Edits to a minibinder against ribosomal silencing factor RsfS

The target is ribosomal silencing factor RsfS from Bacillaceae.

Target sequence: MSTEKLLDNLVTAADNKRAEDIVVLDMKGLSLIADYFIICHANSGKQVQAISREMKDVSEEMEIEVKKIEGFDEGKWILMDFGDVIAHIFHRDERSYYNLEKLWGDAPMIDVVSRVNH

Starting binder sequence: SFMSKAKSAEKELMEMLENGLVLEEVKNLRDSMKEILEENIEEFEEKEEEEEEIDSEEEFEFSYGPFMLEKLIEYAEELIEELEEEEEEENR

This is the structural model for those sequences.
Amino acid sequence: MSTEKLLDNLVTAADNKRAEDIVVLDMKGLSLIADYFIICHANSGKQVQAISREMKDVSEEMEIEVKKIEGFDEGKWILMDFGDVIAHIFHRDERSYYNLEKLWGDAPMIDVVSRVNH
Amino acid sequence: SFMSKAKSAEKELMEMLENGLVLEEVKNLRDSMKEILEENIEEFEEKEEEEEEIDSEEEFEFSYGPFMLEKLIEYAEELIEELEEEEEEENR
């Protein structure tokens, strides 16, 4: 399952860069724009950027080109479009996290972090 | 709000997928989503020109809204292309 392998590798990348509160949402049947969301935060803009770079590097190793990256230079909220997986990397103080939370309130959470850390 | 309009458009497209795609209906929805996207961009540009501060809810509307709509428009255009190819094959 290439999407599931991409998902696991991206979560591992975020965890390796010490992203906090990593959440994975199963969006299948709820949205047309992605199968999964990855949502996490970090304590500084430079850490937010570092997480994004690690995820991009991991996707490139899998020969999956990132379709779009928004918000990288500001380091407040980076959106990364990997196709079937969309990652949201927030600075801890970014309020938009709560607006995104409202959108995904009905989506099942998947415990991928436990799966990749055994 | 723009997010509400985007979510409604997504739901409508999902219903079309479930119930059967009709080329003209998909084209109309794609055009409607393009209009919503354009309105979102125009509103953001007006606020920038007036140097208005935007709150986090508006920031979300002006950042995620266009992203969501752009992906939905791309999805609809792929469906349109496939449907047009099918009609050409059936007419041969």

All structures and binding outcomes described here are computed predictions, not measurements.

The first mutant combines K7I and E10A in binder helix 1 and scores far below the starting design. Originally, K7 rests against target L103, while E10 hydrogen bonds to target S31 and the backbone of L32. Alanine cannot make those side-chain bonds, which may contribute, but the mutant cannot be placed reliably on the target and the two effects cannot be separated. Neither edit is kept.

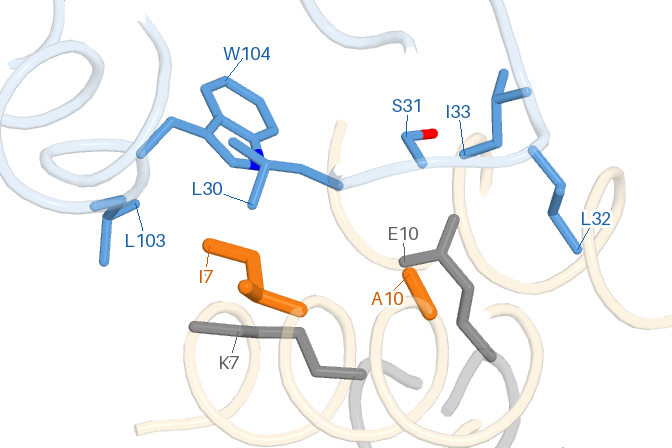
E10A and K7I are shown near target S31, L32, L103 and W104, with old side chains in gray, new ones in orange and target residues in blue. Here and below, any dashes link polar atoms that lie close in one sampled model; some don't hold up in repeat predictions, and the text doesn't count them.

Y64F, in helix 3, is predicted to strengthen binding. Both rings touch target W77, L79 and H88, but phenylalanine exchanges L103 for L100 and W104. Binder M68 also gains contact with target I33 and W104, while binder M3 leaves L103. This largely nonpolar patch probably suits a ring without a hydroxyl, a group that is costly to bury unpaired. The mutant becomes the best design so far.

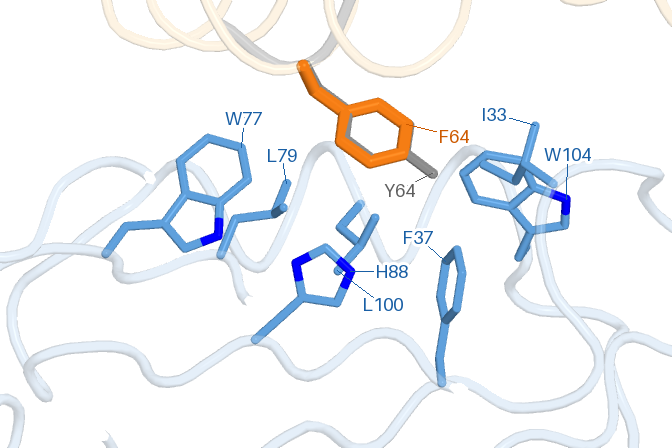
Y64F is shown with target W77, L79, H88, L100 and W104.

With L13F and L17N in helix 1, the design ranks worse. Both leucines lie against target L32. F13 maintains that contact, whereas the polar N17 only grazes it, and binder M14 gains target G29. Thinner hydrophobic cover for L32 is a plausible cause, although the bulk of F13 could also matter. Both edits are dropped.

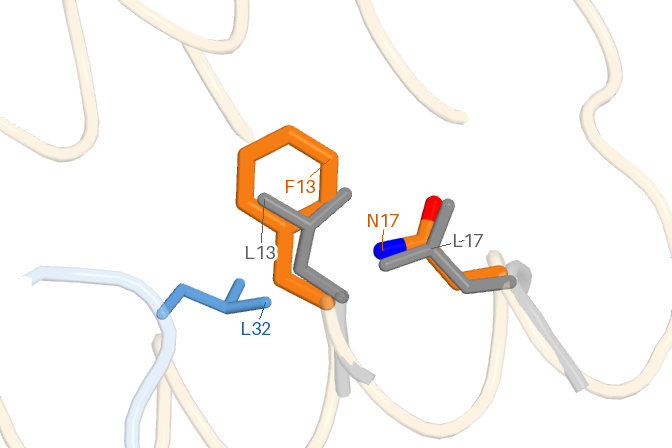
L13F and L17N are shown with target L32.

E70D and Y75L in helix 3 leave the prediction about level and are not adopted. Shortening binder E70 breaks its salt bridge to target K68, while L75 touches target L32 as the tyrosine does. Unless the edits offset each other, neither that bridge nor the ring at position 75 is essential.

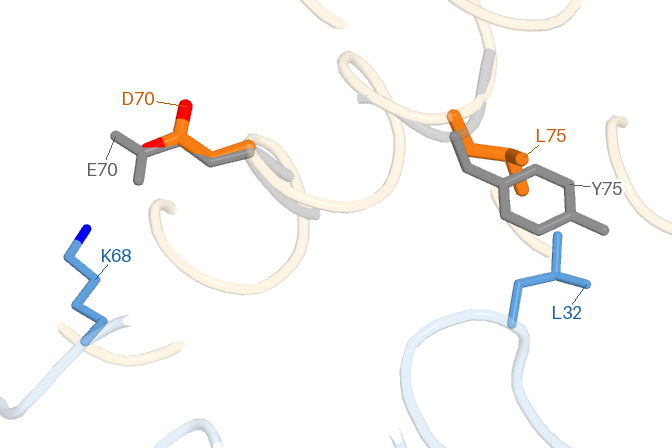
Y75L and E70D are shown with target L32 and K68.

L72F, also in helix 3, is predicted to weaken binding greatly and is discarded. Leucine and phenylalanine both touch target L32 and I33. Elsewhere, binder S63 gains target W77, F64 gains target F37, and K71 loses its close fit against target D81. These shifts do not explain so large a drop, though the bigger ring may disturb how the helix sits.

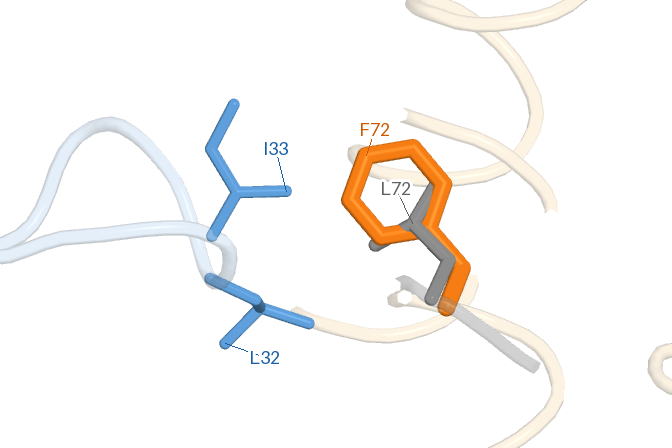
L72F is shown with target L32 and I33.

The mutant carrying E57D and M68Y in helix 3 comes out ahead in the prediction. E57 only brushes target N99, but the shorter D57 hydrogen bonds to it. Y68 retains the methionine's contacts with target I33 and W104 and adds a hydrogen bond to S31. In helix 1, M3 returns to target L103 and K7 moves from L103 to W104. Either new bond, or the broader ring, could account for the gain. Both edits enter the best design so far.

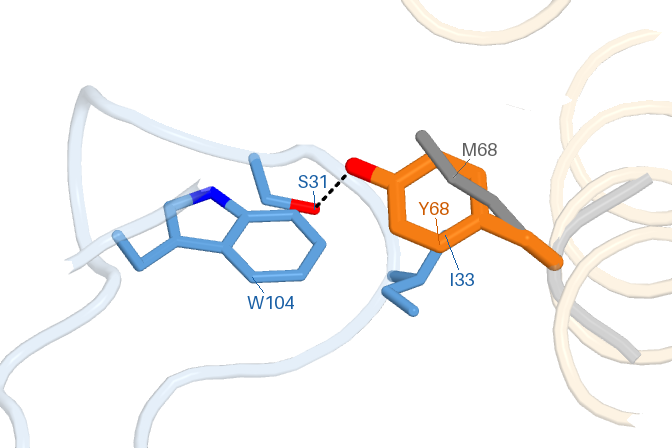
M68Y is shown with target S31, I33 and W104.

I36L, in helix 2, ranks about the same and is not kept. Neither side chain has a lasting contact with the target. Binder K7 gains a hydrogen bond to the backbone of target L103, and Y68 loses its bond to target S31, suggesting that the latter is dispensable or easily offset.

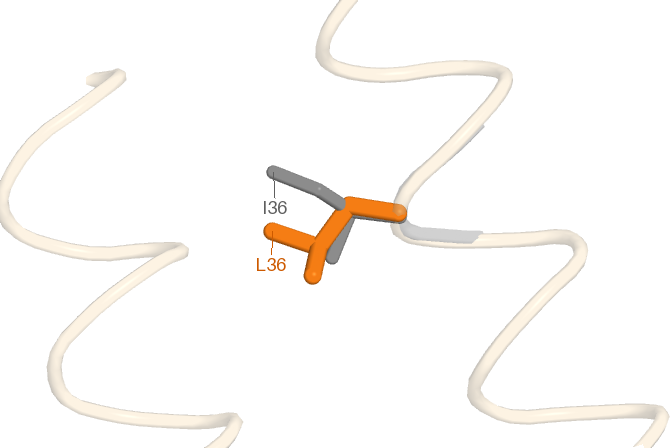
I36L is shown, with no target residue near enough to draw.

Predicted binding is essentially unchanged by L17I in helix 1 together with E87N in helix 3. Isoleucine preserves the nonpolar contact with target L32, and position 87 stays off the interface. Binder K71 settles against target D81 again, without evident benefit. The edits are left out.

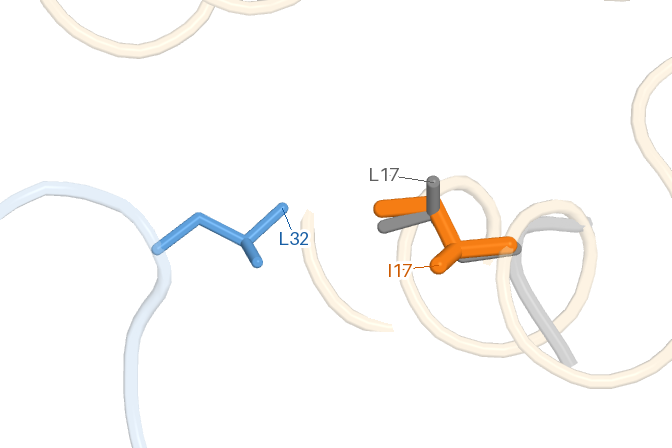
L17I is shown with target L32.

A mutant with N19E in helix 1 and Y68R in helix 3 is less likely to bind, by the model. Position 19 does not engage the target in either form. R68 still touches target I33 but loses W104 and the bond to S31, and binder K7 also leaves W104. New contacts, including binder S63 with target W77 and F64 with L103, do not compensate. A flexible, charged side chain probably suits I33 and W104 less well than a ring, though N19E is not tested alone. Neither edit is retained.

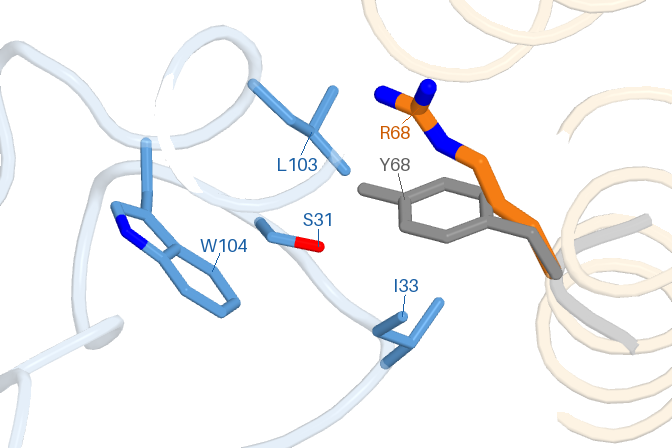
Y68R is shown with target S31, I33, L103 and W104.

F60Y with Y68T, both in helix 3, ranks far worse. Y60 keeps the phenylalanine's contacts with target W77, L100 and L103 but loses N99. The small T68 reaches only target I33, giving up S31 and W104, and binder F64 loses W104 too. Reduced cover of that tryptophan and an added hydroxyl in a hydrophobic patch are both possible causes. The pair is discarded.

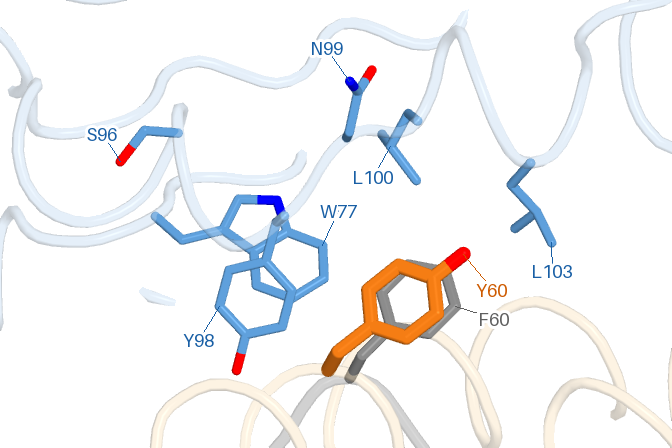
F60Y is shown with target W77, N99, L100 and L103.

K34R in helix 2 makes no real difference to the prediction and is not carried forward. It preserves the charge at a position away from the target, and the only contact gained is the close fit of binder K71 against target D81.

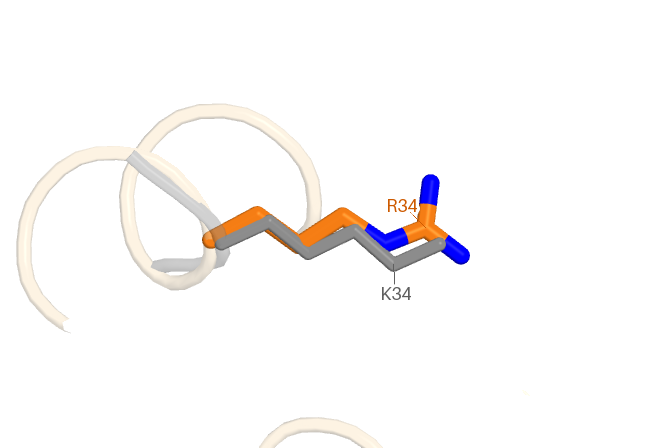
K34R is shown, with no target residue within drawing range.

Combining E10D in helix 1 with E38K in helix 2 gives a mutant that scores above the best design so far. D10 keeps the hydrogen bonds to target S31 and the L32 backbone, though it otherwise no longer rests against L32. Binder K7 trades target W104 for a hydrogen bond to the L103 backbone, and K71 fits against target D81. Binder Y68 loses its bond to S31, and L72 loses L32. The shorter acid may hold its bonds with less flexibility, but the charge reversal at position 38 could contribute despite lying off the interface. Both edits are carried forward.

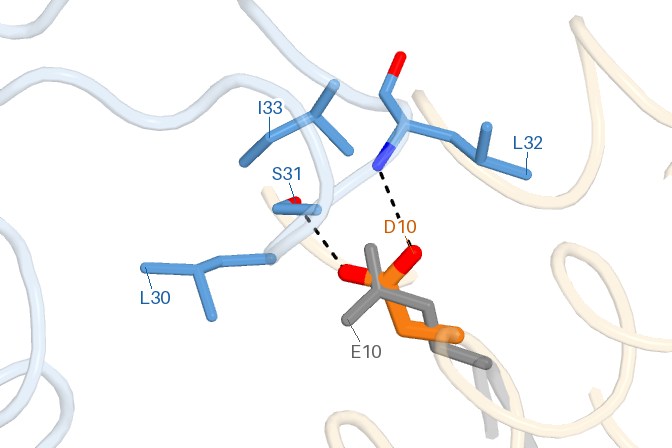
E10D is shown with target L30, S31, L32 and I33.

K71F, in helix 3, comes out behind in the prediction and is dropped. The lysine lies against target I33 and forms a salt bridge with D81, despite the nearby positive charge of target K67. Phenylalanine touches L32 and I33 but cannot pair with D81. Binder E70 also loses its bridge to target K68, and L72 leaves I33, while K7 gains a bridge to target D106. The charge pair with D81 appears to be worth more than added hydrophobic surface here.

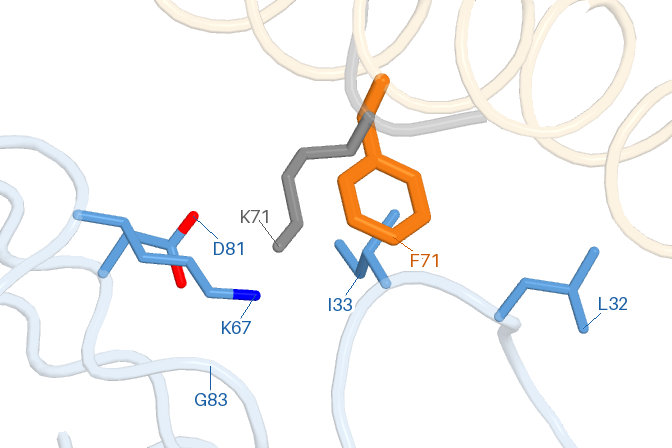
K71F is shown with target L32, I33, K67 and D81.

E12M in helix 1 and E85A in helix 3 together score level with the best design so far. Both remove negative charges that have no stable partner on the target, and the interface contacts stay the same. Neither is kept.

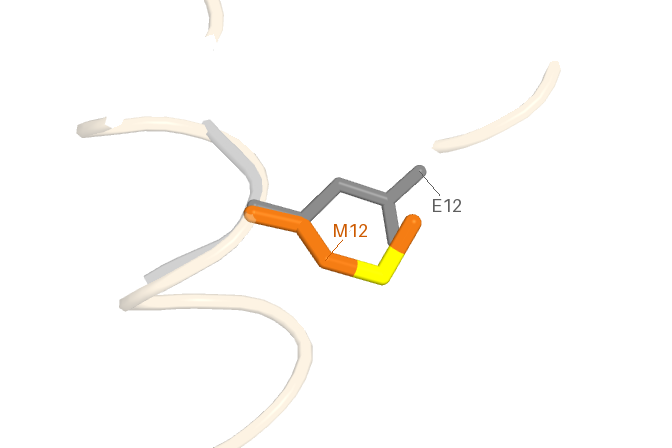
E12M is shown, with no target residue close enough to include.

L17I, now paired with E39D in helix 2, again leaves the ranking about where it is. I17 takes over the leucine's contact with target L32, and position 39 is clear of the target. Either branched hydrophobic residue seems adequate at position 17. The edits are not adopted.

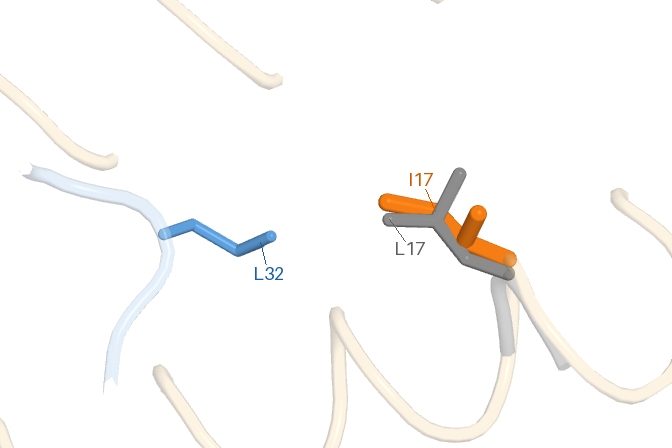
L17I is shown beside target L32.

The mutant with E46R in helix 2 and E88G in helix 3 is about as likely to bind as before, by the model. A charge reversal and the removal of a side chain are substantial changes, but both fall outside the interface and alter no contacts. They are set aside.

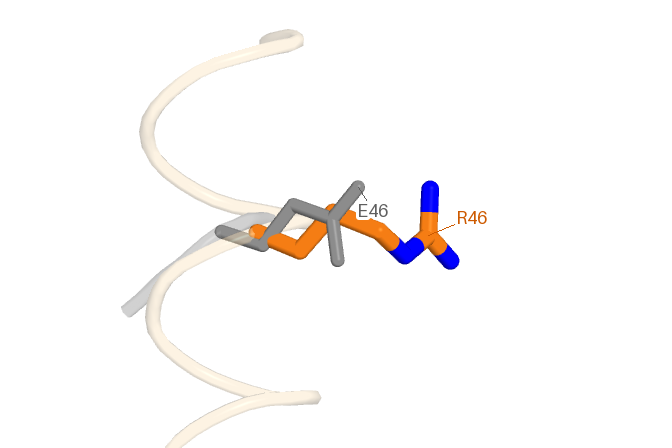
E46R is shown, with no target residue nearby to draw.

Together, F67L and K71E in helix 3 are predicted to weaken binding sharply. Binder F67 covers target L79, D81 and I86, whereas leucine loses these and touches target E70 instead. E71 stays against target I33 and finds a salt bridge with target K68, but now places a negative charge beside D81. Binder K7 gains a bridge to target D106. Lost aromatic contact and charge repulsion may both contribute, and neither edit is kept.

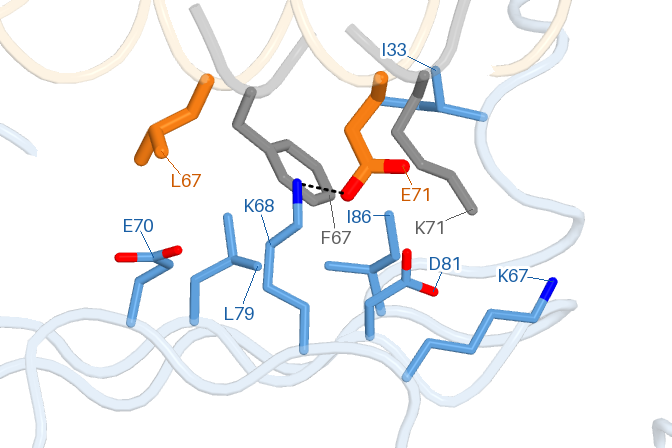
K71E and F67L are shown with target I33, K68, L79, D81 and I86.

D10E and F64Y restore two starting residues, and the mutant scores below the best design so far. E10 keeps the hydrogen bonds of D10 and rests against target L32 again. Y64 retains target W77, L79 and H88 but exchanges W104 for L100 and L103. Binder K7 moves from the L103 backbone to W104, Y68 regains its bond to target S31, and M14 loses target G29. The result agrees with the earlier preference for phenylalanine at position 64, but does not isolate position 10. Both reversions are dropped.

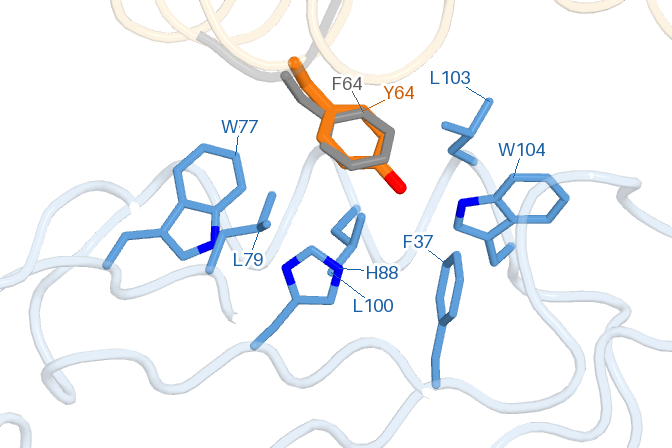
F64Y is shown with target W77, L79, H88, L100, L103 and W104.

The best design overall carries E10D, E38K, E57D, Y64F and M68Y. It ranks far better than the starting design, and its interface is predicted with confidence.

Final binder sequence: SFMSKAKSADKELMEMLENGLVLEEVKNLRDSMKEILKENIEEFEEKEEEEEEIDSDEEFEFSFGPFYLEKLIEYAEELIEELEEEEEEENR

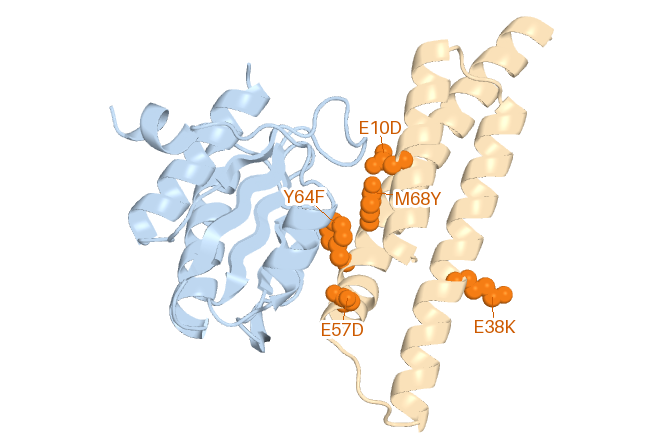
The whole final complex is shown with the target in pale blue, the binder in pale orange and side chains that differ from the start as orange spheres.

Against RsfS, the predictions favor an aromatic face on binder helix 3. F60 covers target W77, L100 and L103, F64 covers W77, L79, H88 and W104, F67 covers L79 and I86, and Y68 covers I33 and W104. Phenylalanine over tyrosine at position 64 is the one gain shown by a single edit. Binder L13, M14, L17 and Y75 surround target L32 with hydrophobic surface, and isoleucine at 17 or leucine at 75 appears tolerated. Position 72, beside target I33, favors leucine over phenylalanine.

The favored polar contacts are an acid at binder position 10 for target S31 and the L32 backbone, and lysine at 71 for target D81. Aspartate at 57, bonded to target N99, and lysine at 7, bonded to the L103 backbone, have less direct support. The predictions argue most clearly against phenylalanine at 71 or 72 and tyrosine at 64. Paired edits also caution against losing the acid at 10, a polar residue at 17, a hydroxyl at 60, leucine at 67, a small or charged residue at 68 and an acid at 71. Mutants edited only away from the interface show little predicted change.